User: The binder, an antibody Fv, covers a patch of helix, strand and loop on a DUF2442 domain-containing protein from Pseudomonadota, where hydrophobic side chains lie beside acidic ones.

The target is MKLRQFEQQQNYIFGLTFANGEFIETDLTPLIKDHVNATELASARIDQDWGCLEFKDGAVDIEPDTLYKWAKSHISPPH

The starting design is VH: QVQLVQSGAEVKKPGESVKVSCKASGYIFTFHYLHWVRQAPGQGLEWMGWILALFDTQQYNEKFKGRVTITADKSTSTAYMELSSLRSEDTAVYYCARIKYSLQYWGQGTTVTVSS VL: DIQMTQSPSSLSASVGDRVTITCKASQNISNYLAWYQQKPGKAPKLLISSGNTLASGVPSRFSGSGSGTDFTLTISSLQPEDFATYFCQQTYNRLYTFGQGTKVEIK

Here is the predicted structure of the unmutated complex.
Amino acid sequence: MKLRQFEQQQNYIFGLTFANGEFIETDLTPLIKDHVNATELASARIDQDWGCLEFKDGAVDIEPDTLYKWAKSHISPPH
Amino acid sequence: QVQLVQSGAEVKKPGESVKVSCKASGYIFTFHYLHWVRQAPGQGLEWMGWILALFDTQQYNEKFKGRVTITADKSTSTAYMELSSLRSEDTAVYYCARIKYSLQYWGQGTTVTVSS
Amino acid sequence: DIQMTQSPSSLSASVGDRVTITCKASQNISNYLAWYQQKPGKAPKLLISSGNTLASGVPSRFSGSGSGTDFTLTISSLQPEDFATYFCQQTYNRLYTFGQGTKVEIK
């Protein structure tokens, strides 16, 4: 399940839009905090060929299926 | 840099089991599928299965389902493939691999010889 | 399962020849196909991803084409180091199946 679009909403909270049209808000802190610090979050991008979320110029990348499964099980409440 | 370092060669008898290890470094082990692929002498590549360690989930090639078990230790970033009830046809080089995108990384291979 | 069928299973060619290897998928896999080169005693090396995207460090004489079910690997001018076995792999689903391979031998 490819990531189509993202929006950093606040700190580690991201709104993620997947290729199936689902939009999921999730707190990525437990997933990425040990690999991406707060200032590095601005480096977020999507690899357009594979639809993966990347940070730090590709040094940290997340399989789209990993991200989708995480997001489905870690839906963040509205804040 | 990404590395996948596998355990050493094994010689086994029919009916025994083998467990091959694959230690990952240079990437976030739990974020990616890790695959096991084998190649019998003079034959093509045969996909055996994958593990996604973050969720401890696996999928196996139906040919091996029931005989293959893939596990991982997240604390050591190490995956394992165990193949039971070995037959002479299981003689092959066994690879672990991170197979995705335009970048792929393969272990050095582990030769398993099954002989009577 | 998605079956991948390569043609030919082997071929003989001379240095400088144009070599074409085909791969057919049992269902539409869009552009989710990879090509690998393998030499004896070595792990496979990625040549092409996404049907036509050349991997880093791969010479420009290699090219991939096709989509859907029919894919082609082309070597425009065969070099001595290109004598190897070539595999296609579907990357459409996570049950990654390989073609049976095409051995390219010196004529």

How should I read the trials?

Model: Every structure and every effect on binding here is computed, not measured. Each mutation is made on the template, the best design so far. Numbering runs sequentially along each chain, not by an antibody scheme. Binder residues are marked heavy-chain or light-chain; unmarked residues are the target's.

User: Heavy-chain Ile28, in CDR-H1, packs against His35 and Val60. If we introduce p.Ile28Leu, should we expect the binder to improve?

Model: No, expect a large decline. The complex cannot be modelled with confidence, so there are no new contacts to read. Leucine is the same size but branches differently, which suggests that shape matters here.

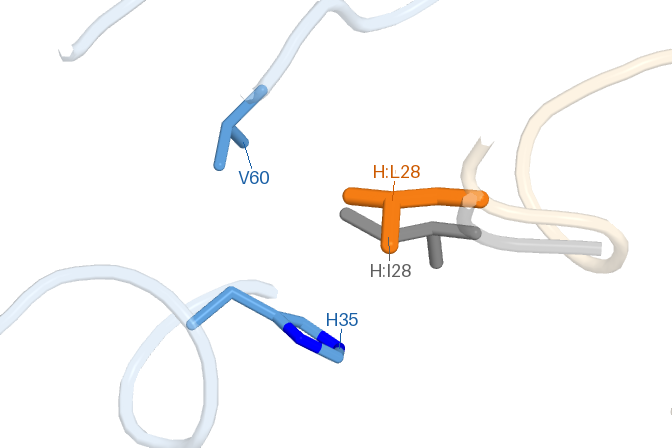
Heavy-chain p.Ile28Leu beside His35 and Val60, with the old side chain gray, the new one orange and target residues blue. Each close-up shows one of several predicted models, with close polar atoms joined by dashes; the text counts only contacts that most of the models share.

User: Heavy-chain Tyr33, in CDR-H1, rests on Glu63 and Asp65 and hydrogen-bonds to Asp65. True or false: the p.Tyr33Asn variant binds less tightly than the template.

Model: False; it is predicted to bind more tightly and becomes the template. Heavy-chain Asn33 gives up Asp65 but packs on Glu63 and bonds to it through its own backbone. Heavy-chain Phe31 gains Val60 and heavy-chain His32 gains a hydrogen bond to Asp61, though heavy-chain Phe55 leaves Thr66. The smaller side chain probably lets the loop settle closer.

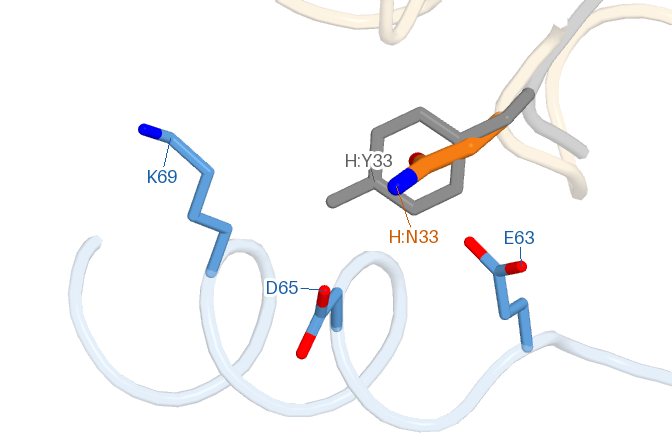
Heavy-chain p.Tyr33Asn with Glu63, Asp65 and Lys69.

User: Heavy-chain Ile28 still meets His35 and Val60, while light-chain Tyr32, in CDR-L1, now has no stable contact. Is heavy-chain p.Ile28Leu with light-chain p.Tyr32His deleterious?

Model: Yes, deleterious in the prediction. The leucine keeps both partners and the histidine finds none, so the contacts do not explain the decline.

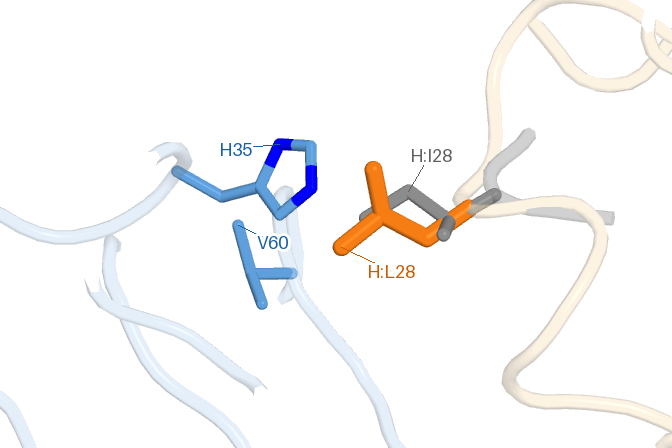
Heavy-chain p.Ile28Leu with His35 and Val60.

User: Heavy-chain Phe31 nestles among Leu31, Ile32, His35, Val60 and Ile62, its backbone bonding to Glu63 and Thr66. Heavy-chain Tyr101, in CDR-H3, lies against Asp47, Asp49 and Trp50 and hydrogen-bonds to Asp47. Explain whether p.Phe31Ser with p.Tyr101Trp gains or loses affinity.

Model: It loses much of its predicted affinity, and no reliable binding position emerges. Serine cannot fill a hydrophobic pocket as a ring does, which makes it the likelier cause, though the mutations are not separated.

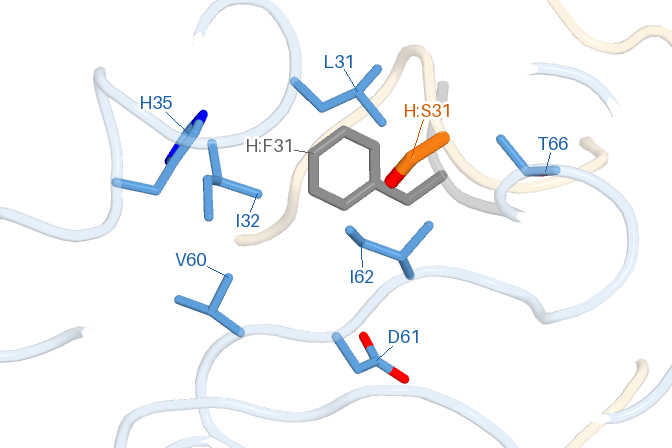
Heavy-chain p.Phe31Ser among Leu31, Ile32, His35, Val60 and Ile62.

User: Can you help me understand how heavy-chain p.Ile28Leu alone affects recognition on this template, where isoleucine contacts His35 and Val60?

Model: Predicted recognition suffers. Leucine reaches the same two residues, but heavy-chain Phe31 loses Val60. The different branching may disturb how that ring sits.

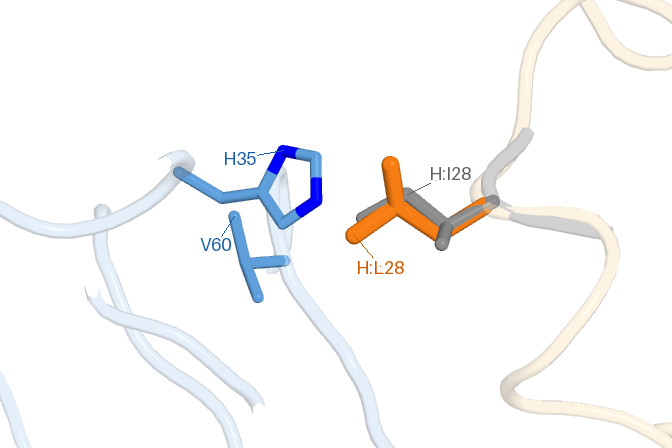
Heavy-chain p.Ile28Leu next to His35 and Val60.

User: Imagine a version differing only by heavy-chain p.Ile28Leu, at that His35 and Val60 contact, and heavy-chain p.Ile99Ala, where the CDR-H3 isoleucine leans on Trp50. How would its affinity compare?

Model: Predicted affinity is far lower. The leucine holds its partners, but the alanine leaves Trp50 and only grazes Glu63. Light-chain Ser49 picks up Trp50, while heavy-chain Phe31 loses both His35 and Val60. The fall exceeds that for leucine alone, so the alanine seems to add a cost.

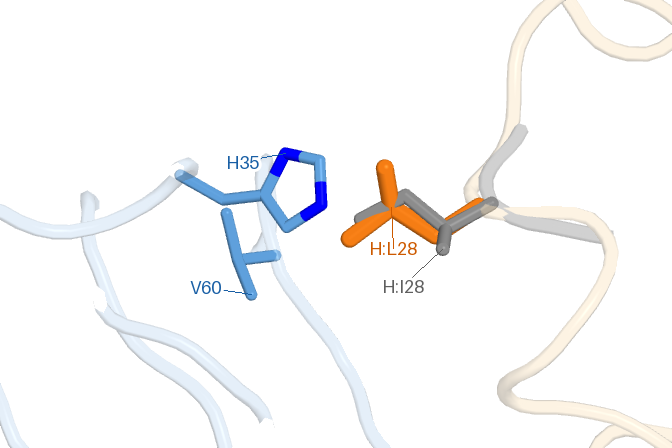
Heavy-chain p.Ile28Leu against His35 and Val60.

User: Heavy-chain Thr57, in CDR-H2, just brushes Lys69, and heavy-chain Ile99 rests on Trp50. Should we expect p.Thr57Ser with p.Ile99Gly to improve the binder?

Model: No, expect a decline. The serine hydrogen-bonds to Lys69 and the glycine skims Glu63. Heavy-chain Lys100 gains Cys52, and heavy-chain Tyr101 reaches Met1 and Lys2. These additions may not repay the lost packing on Trp50.

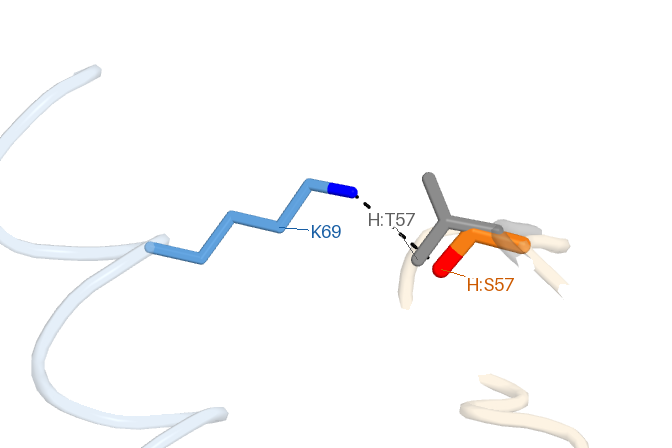
Heavy-chain p.Thr57Ser beside Lys69.

User: Heavy-chain Phe55, in CDR-H2, lies against Lys69 and Trp70. True or false: the p.Phe55Trp variant binds less tightly.

Model: True, it is predicted to bind far less tightly, with no trustworthy docking. The double ring may be too bulky against this helix.

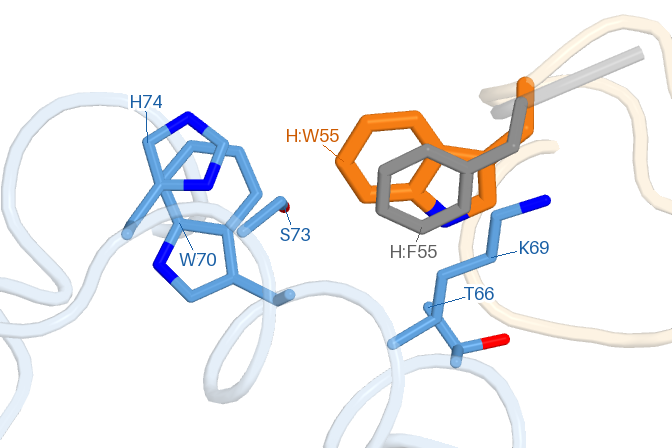
Heavy-chain p.Phe55Trp with Thr66, Lys69 and Trp70.

User: Heavy-chain Arg98, in CDR-H3, forms a salt bridge with Asp61. Is p.Arg98Leu deleterious?

Model: Yes, it is predicted to be. Leucine makes no lasting contact, and heavy-chain Phe31 loses Val60. Light-chain Ser50 bonds to Asp49 and light-chain Thr91 meets Trp50, but these apparently cannot replace the charge pair.

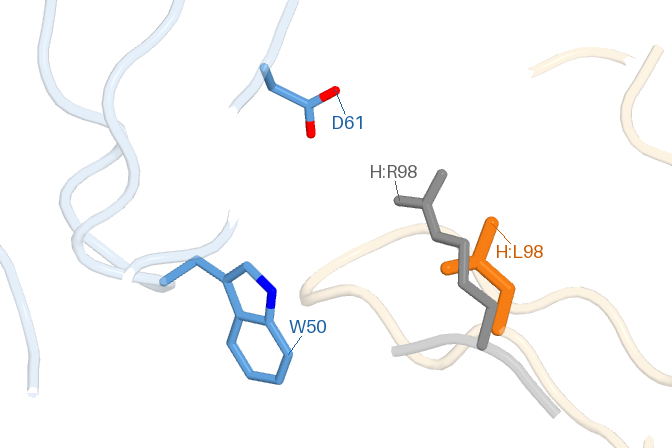
Heavy-chain p.Arg98Leu with Trp50 and Asp61.

User: Heavy-chain Thr57 hardly reaches Lys69. Does p.Thr57Asn gain or lose affinity?

Model: Neither; predicted affinity is conserved, and the template stays. Asparagine packs on Lys69, but this seemingly peripheral contact adds little.

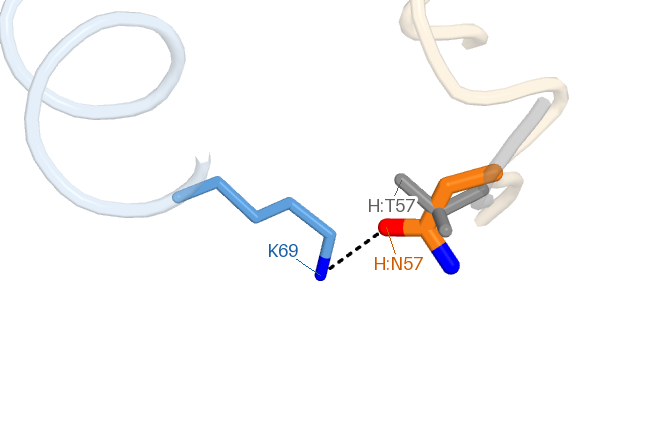
Heavy-chain p.Thr57Asn beside Lys69.

User: Heavy-chain Phe55 contacts Lys69 and Trp70, and heavy-chain Tyr101 contacts Asp47, Asp49 and Trp50. I wonder what p.Phe55Val with p.Tyr101Trp does to recognition.

Model: Recognition suffers in the prediction. The tryptophan keeps the tyrosine's partners, including the hydrogen bond to Asp47, but the valine reaches only Lys69. Heavy-chain Leu54 gains Thr66 as heavy-chain Phe31 loses its bond there. Losing ring contact with Trp70 is a plausible cause, though not an isolated one.

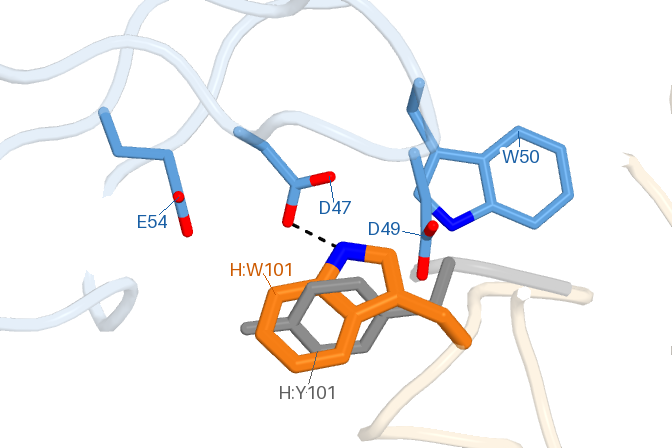
Heavy-chain p.Tyr101Trp with Asp47, Asp49 and Trp50, the old binder laid onto the new pose.

User: Imagine heavy-chain p.Ile28Val, at the His35 and Val60 contact, with heavy-chain p.Leu52Tyr, where the CDR-H2 leucine presses on Thr66. How would affinity compare?

Model: It is predicted to be far lower, and the binder's placement is uncertain. Valine may underfill its site, or tyrosine may crowd the helix; this trial cannot tell which.

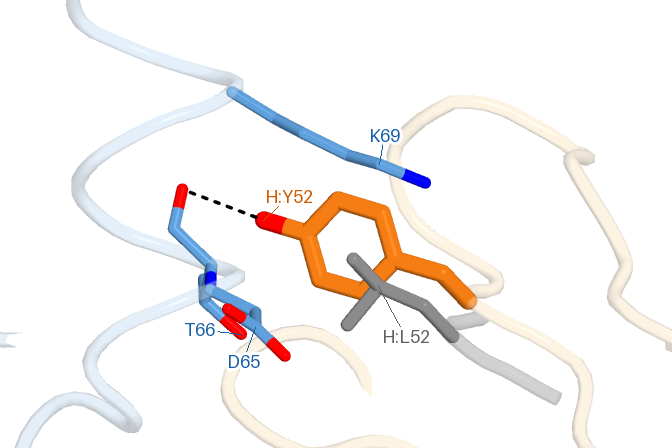
Heavy-chain p.Leu52Tyr with Asp65, Thr66 and Lys69.

User: Heavy-chain Thr30, in CDR-H1, grazes Thr66, and heavy-chain Ile99 packs against Trp50. If we introduce p.Thr30Ile and p.Ile99Gly, should we expect improvement?

Model: No, expect a decline. The new isoleucine still only grazes Thr66, and the glycine trades Trp50 for faint contact with Glu63. Heavy-chain Lys100 gains Cys52 and Glu63, and heavy-chain Tyr101 gains Lys2. Again, the lost hydrophobic packing may outweigh the additions.

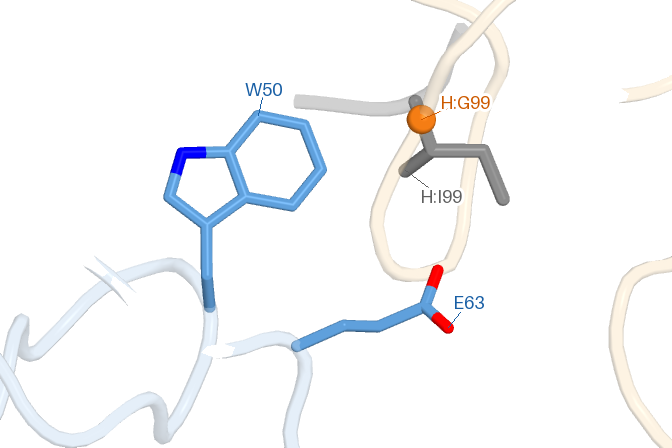
Heavy-chain p.Ile99Gly with Trp50 and Glu63.

User: Heavy-chain Ile28 sits on His35 and Val60. True or false: the p.Ile28Ser variant binds less tightly.

Model: True, and the predicted loss is large, leaving no dependable model of the complex. A small polar side chain probably cannot cover this patch.

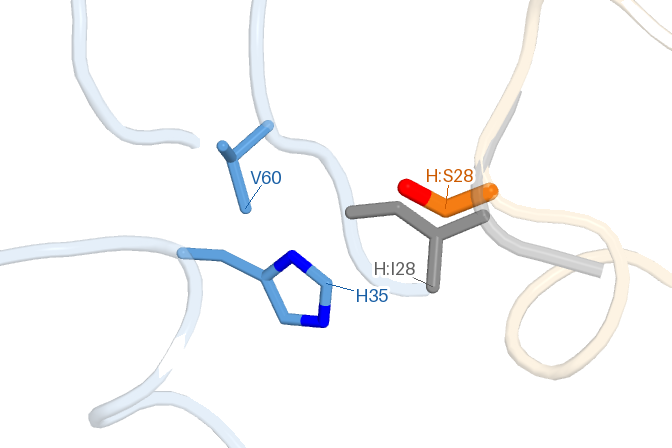
Heavy-chain p.Ile28Ser with His35 and Val60, the variant laid onto the earlier design's pose.

User: Heavy-chain Leu52 packs against Thr66, and heavy-chain Lys100, in CDR-H3, against Trp50. Is p.Leu52Gln with p.Lys100Pro deleterious?

Model: No; the pair is predicted to be advantageous and joins the template. Glutamine hydrogen-bonds to Thr66, while proline only skims Trp50. Heavy-chain Phe55 regains Thr66 and light-chain Ser49 meets Trp50, though heavy-chain Phe31 loses its bond to Thr66. An amide suits a threonine hydroxyl, and proline may stiffen the loop, but neither can take sole credit.

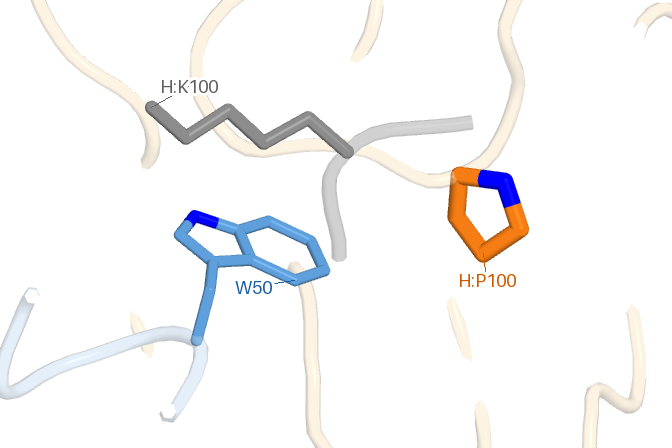
Heavy-chain p.Lys100Pro beside Trp50, the old binder laid onto the new pose.

User: Light-chain Thr53 and light-chain Ala55, in CDR-L2, have no consistent contacts. Explain whether p.Thr53Arg with p.Ala55Gln gains or loses affinity.

Model: It gains predicted affinity, and both mutations are carried forward. Arginine packs on Asp49 and forms a salt bridge with it, while glutamine brushes Trp50. A long positive side chain reaching an acidic loop is the likely reason, although it is not tried alone.

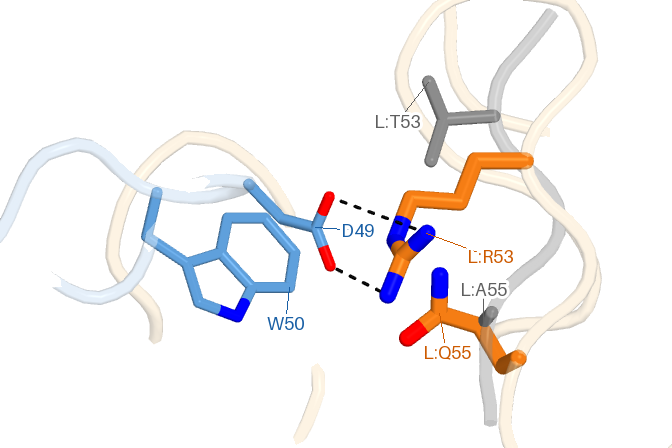
Light-chain p.Thr53Arg and p.Ala55Gln with Asp49 and Trp50.

User: Heavy-chain His32, in CDR-H1, packs on Asp61 and Glu63 and hydrogen-bonds to both the backbone and side chain of Asp61. Help me understand the effect of p.His32Lys on recognition.

Model: Predicted recognition suffers badly. Lysine packs on Asp61 and forms a salt bridge, but the backbone bond and the Glu63 contact disappear. Added packing of heavy-chain Gln52 on Thr66 and light-chain Tyr32 on Lys2 does not compensate. The ring's geometry seems to matter more than charge.

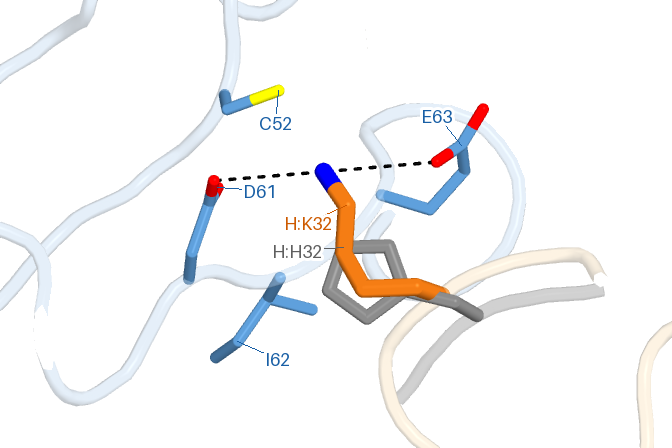
Heavy-chain p.His32Lys with Cys52, Asp61, Ile62 and Glu63.

User: In this template, neither heavy-chain Ile99 nor light-chain Tyr32 holds a stable contact. Imagine heavy-chain p.Ile99Gly with light-chain p.Tyr32Trp. How would affinity compare?

Model: Predicted affinity is higher, making this the template. Glycine grazes Glu63 and tryptophan grazes Lys2. Heavy-chain Pro100 gains Cys52 and Glu63, and heavy-chain Tyr101 hydrogen-bonds to Asp65. Unlike in the earlier glycine trials, the isoleucine has no Trp50 contact to lose, so removing it may let the loop settle at little cost. The tryptophan's share is unresolved.

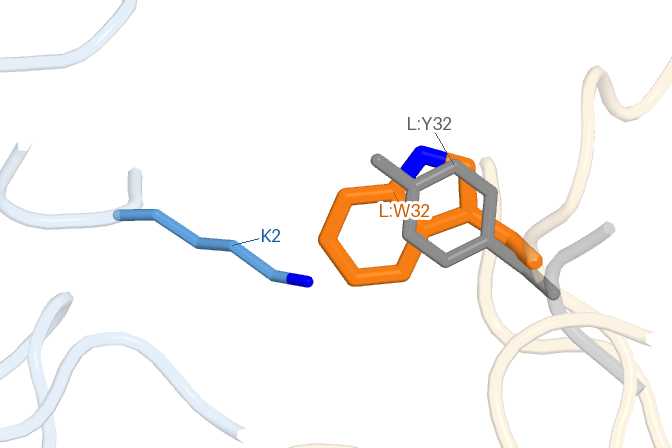
Light-chain p.Tyr32Trp beside Lys2.

User: Which design is best overall?

Model: This latest template, predicted to be far better than the start, with a confidently modelled interface. It carries heavy-chain p.Tyr33Asn, p.Leu52Gln, p.Ile99Gly and p.Lys100Pro, and light-chain p.Tyr32Trp, p.Thr53Arg and p.Ala55Gln.

Its sequence is VH: QVQLVQSGAEVKKPGESVKVSCKASGYIFTFHNLHWVRQAPGQGLEWMGWIQALFDTQQYNEKFKGRVTITADKSTSTAYMELSSLRSEDTAVYYCARGPYSLQYWGQGTTVTVSS VL: DIQMTQSPSSLSASVGDRVTITCKASQNISNWLAWYQQKPGKAPKLLISSGNRLQSGVPSRFSGSGSGTDFTLTISSLQPEDFATYFCQQTYNRLYTFGQGTKVEIK

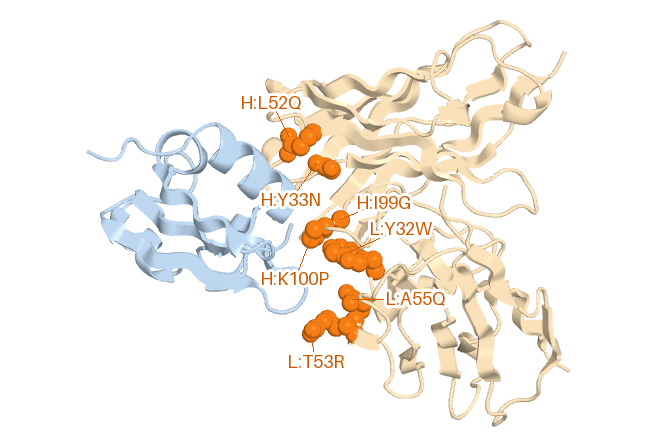
The whole final complex, target pale blue and binder pale orange, with side chains that differ from the start as orange spheres.

User: What does this target want from a binder?

Model: The predictions favor closely fitted hydrophobic contacts: heavy-chain Ile28 on His35 and Val60, heavy-chain Phe31 in the pocket around Leu31, Ile32 and Ile62, and heavy-chain Phe55 against Lys69 and Trp70.

Beside these they favor compact hydrogen-bonding residues, with heavy-chain His32 at Asp61, heavy-chain Asn33 at Glu63 and heavy-chain Gln52 at Thr66. Heavy-chain Pro100 and heavy-chain Tyr101 cover Trp50, while light-chain Arg53 and light-chain Arg94 supply positive charge to Asp49 and Asp65. Heavy-chain Gly99 is favored only in the later setting, alongside the proline and light-chain Trp32.

They argue against leucine or serine for heavy-chain Ile28, extra bulk at heavy-chain Phe55 and lysine for heavy-chain His32. They also disfavor leucine for heavy-chain Arg98, although its salt bridge is not among the final contacts. Above all, they favor preserving the fit of CDR-H1 over gaining contacts at the edges.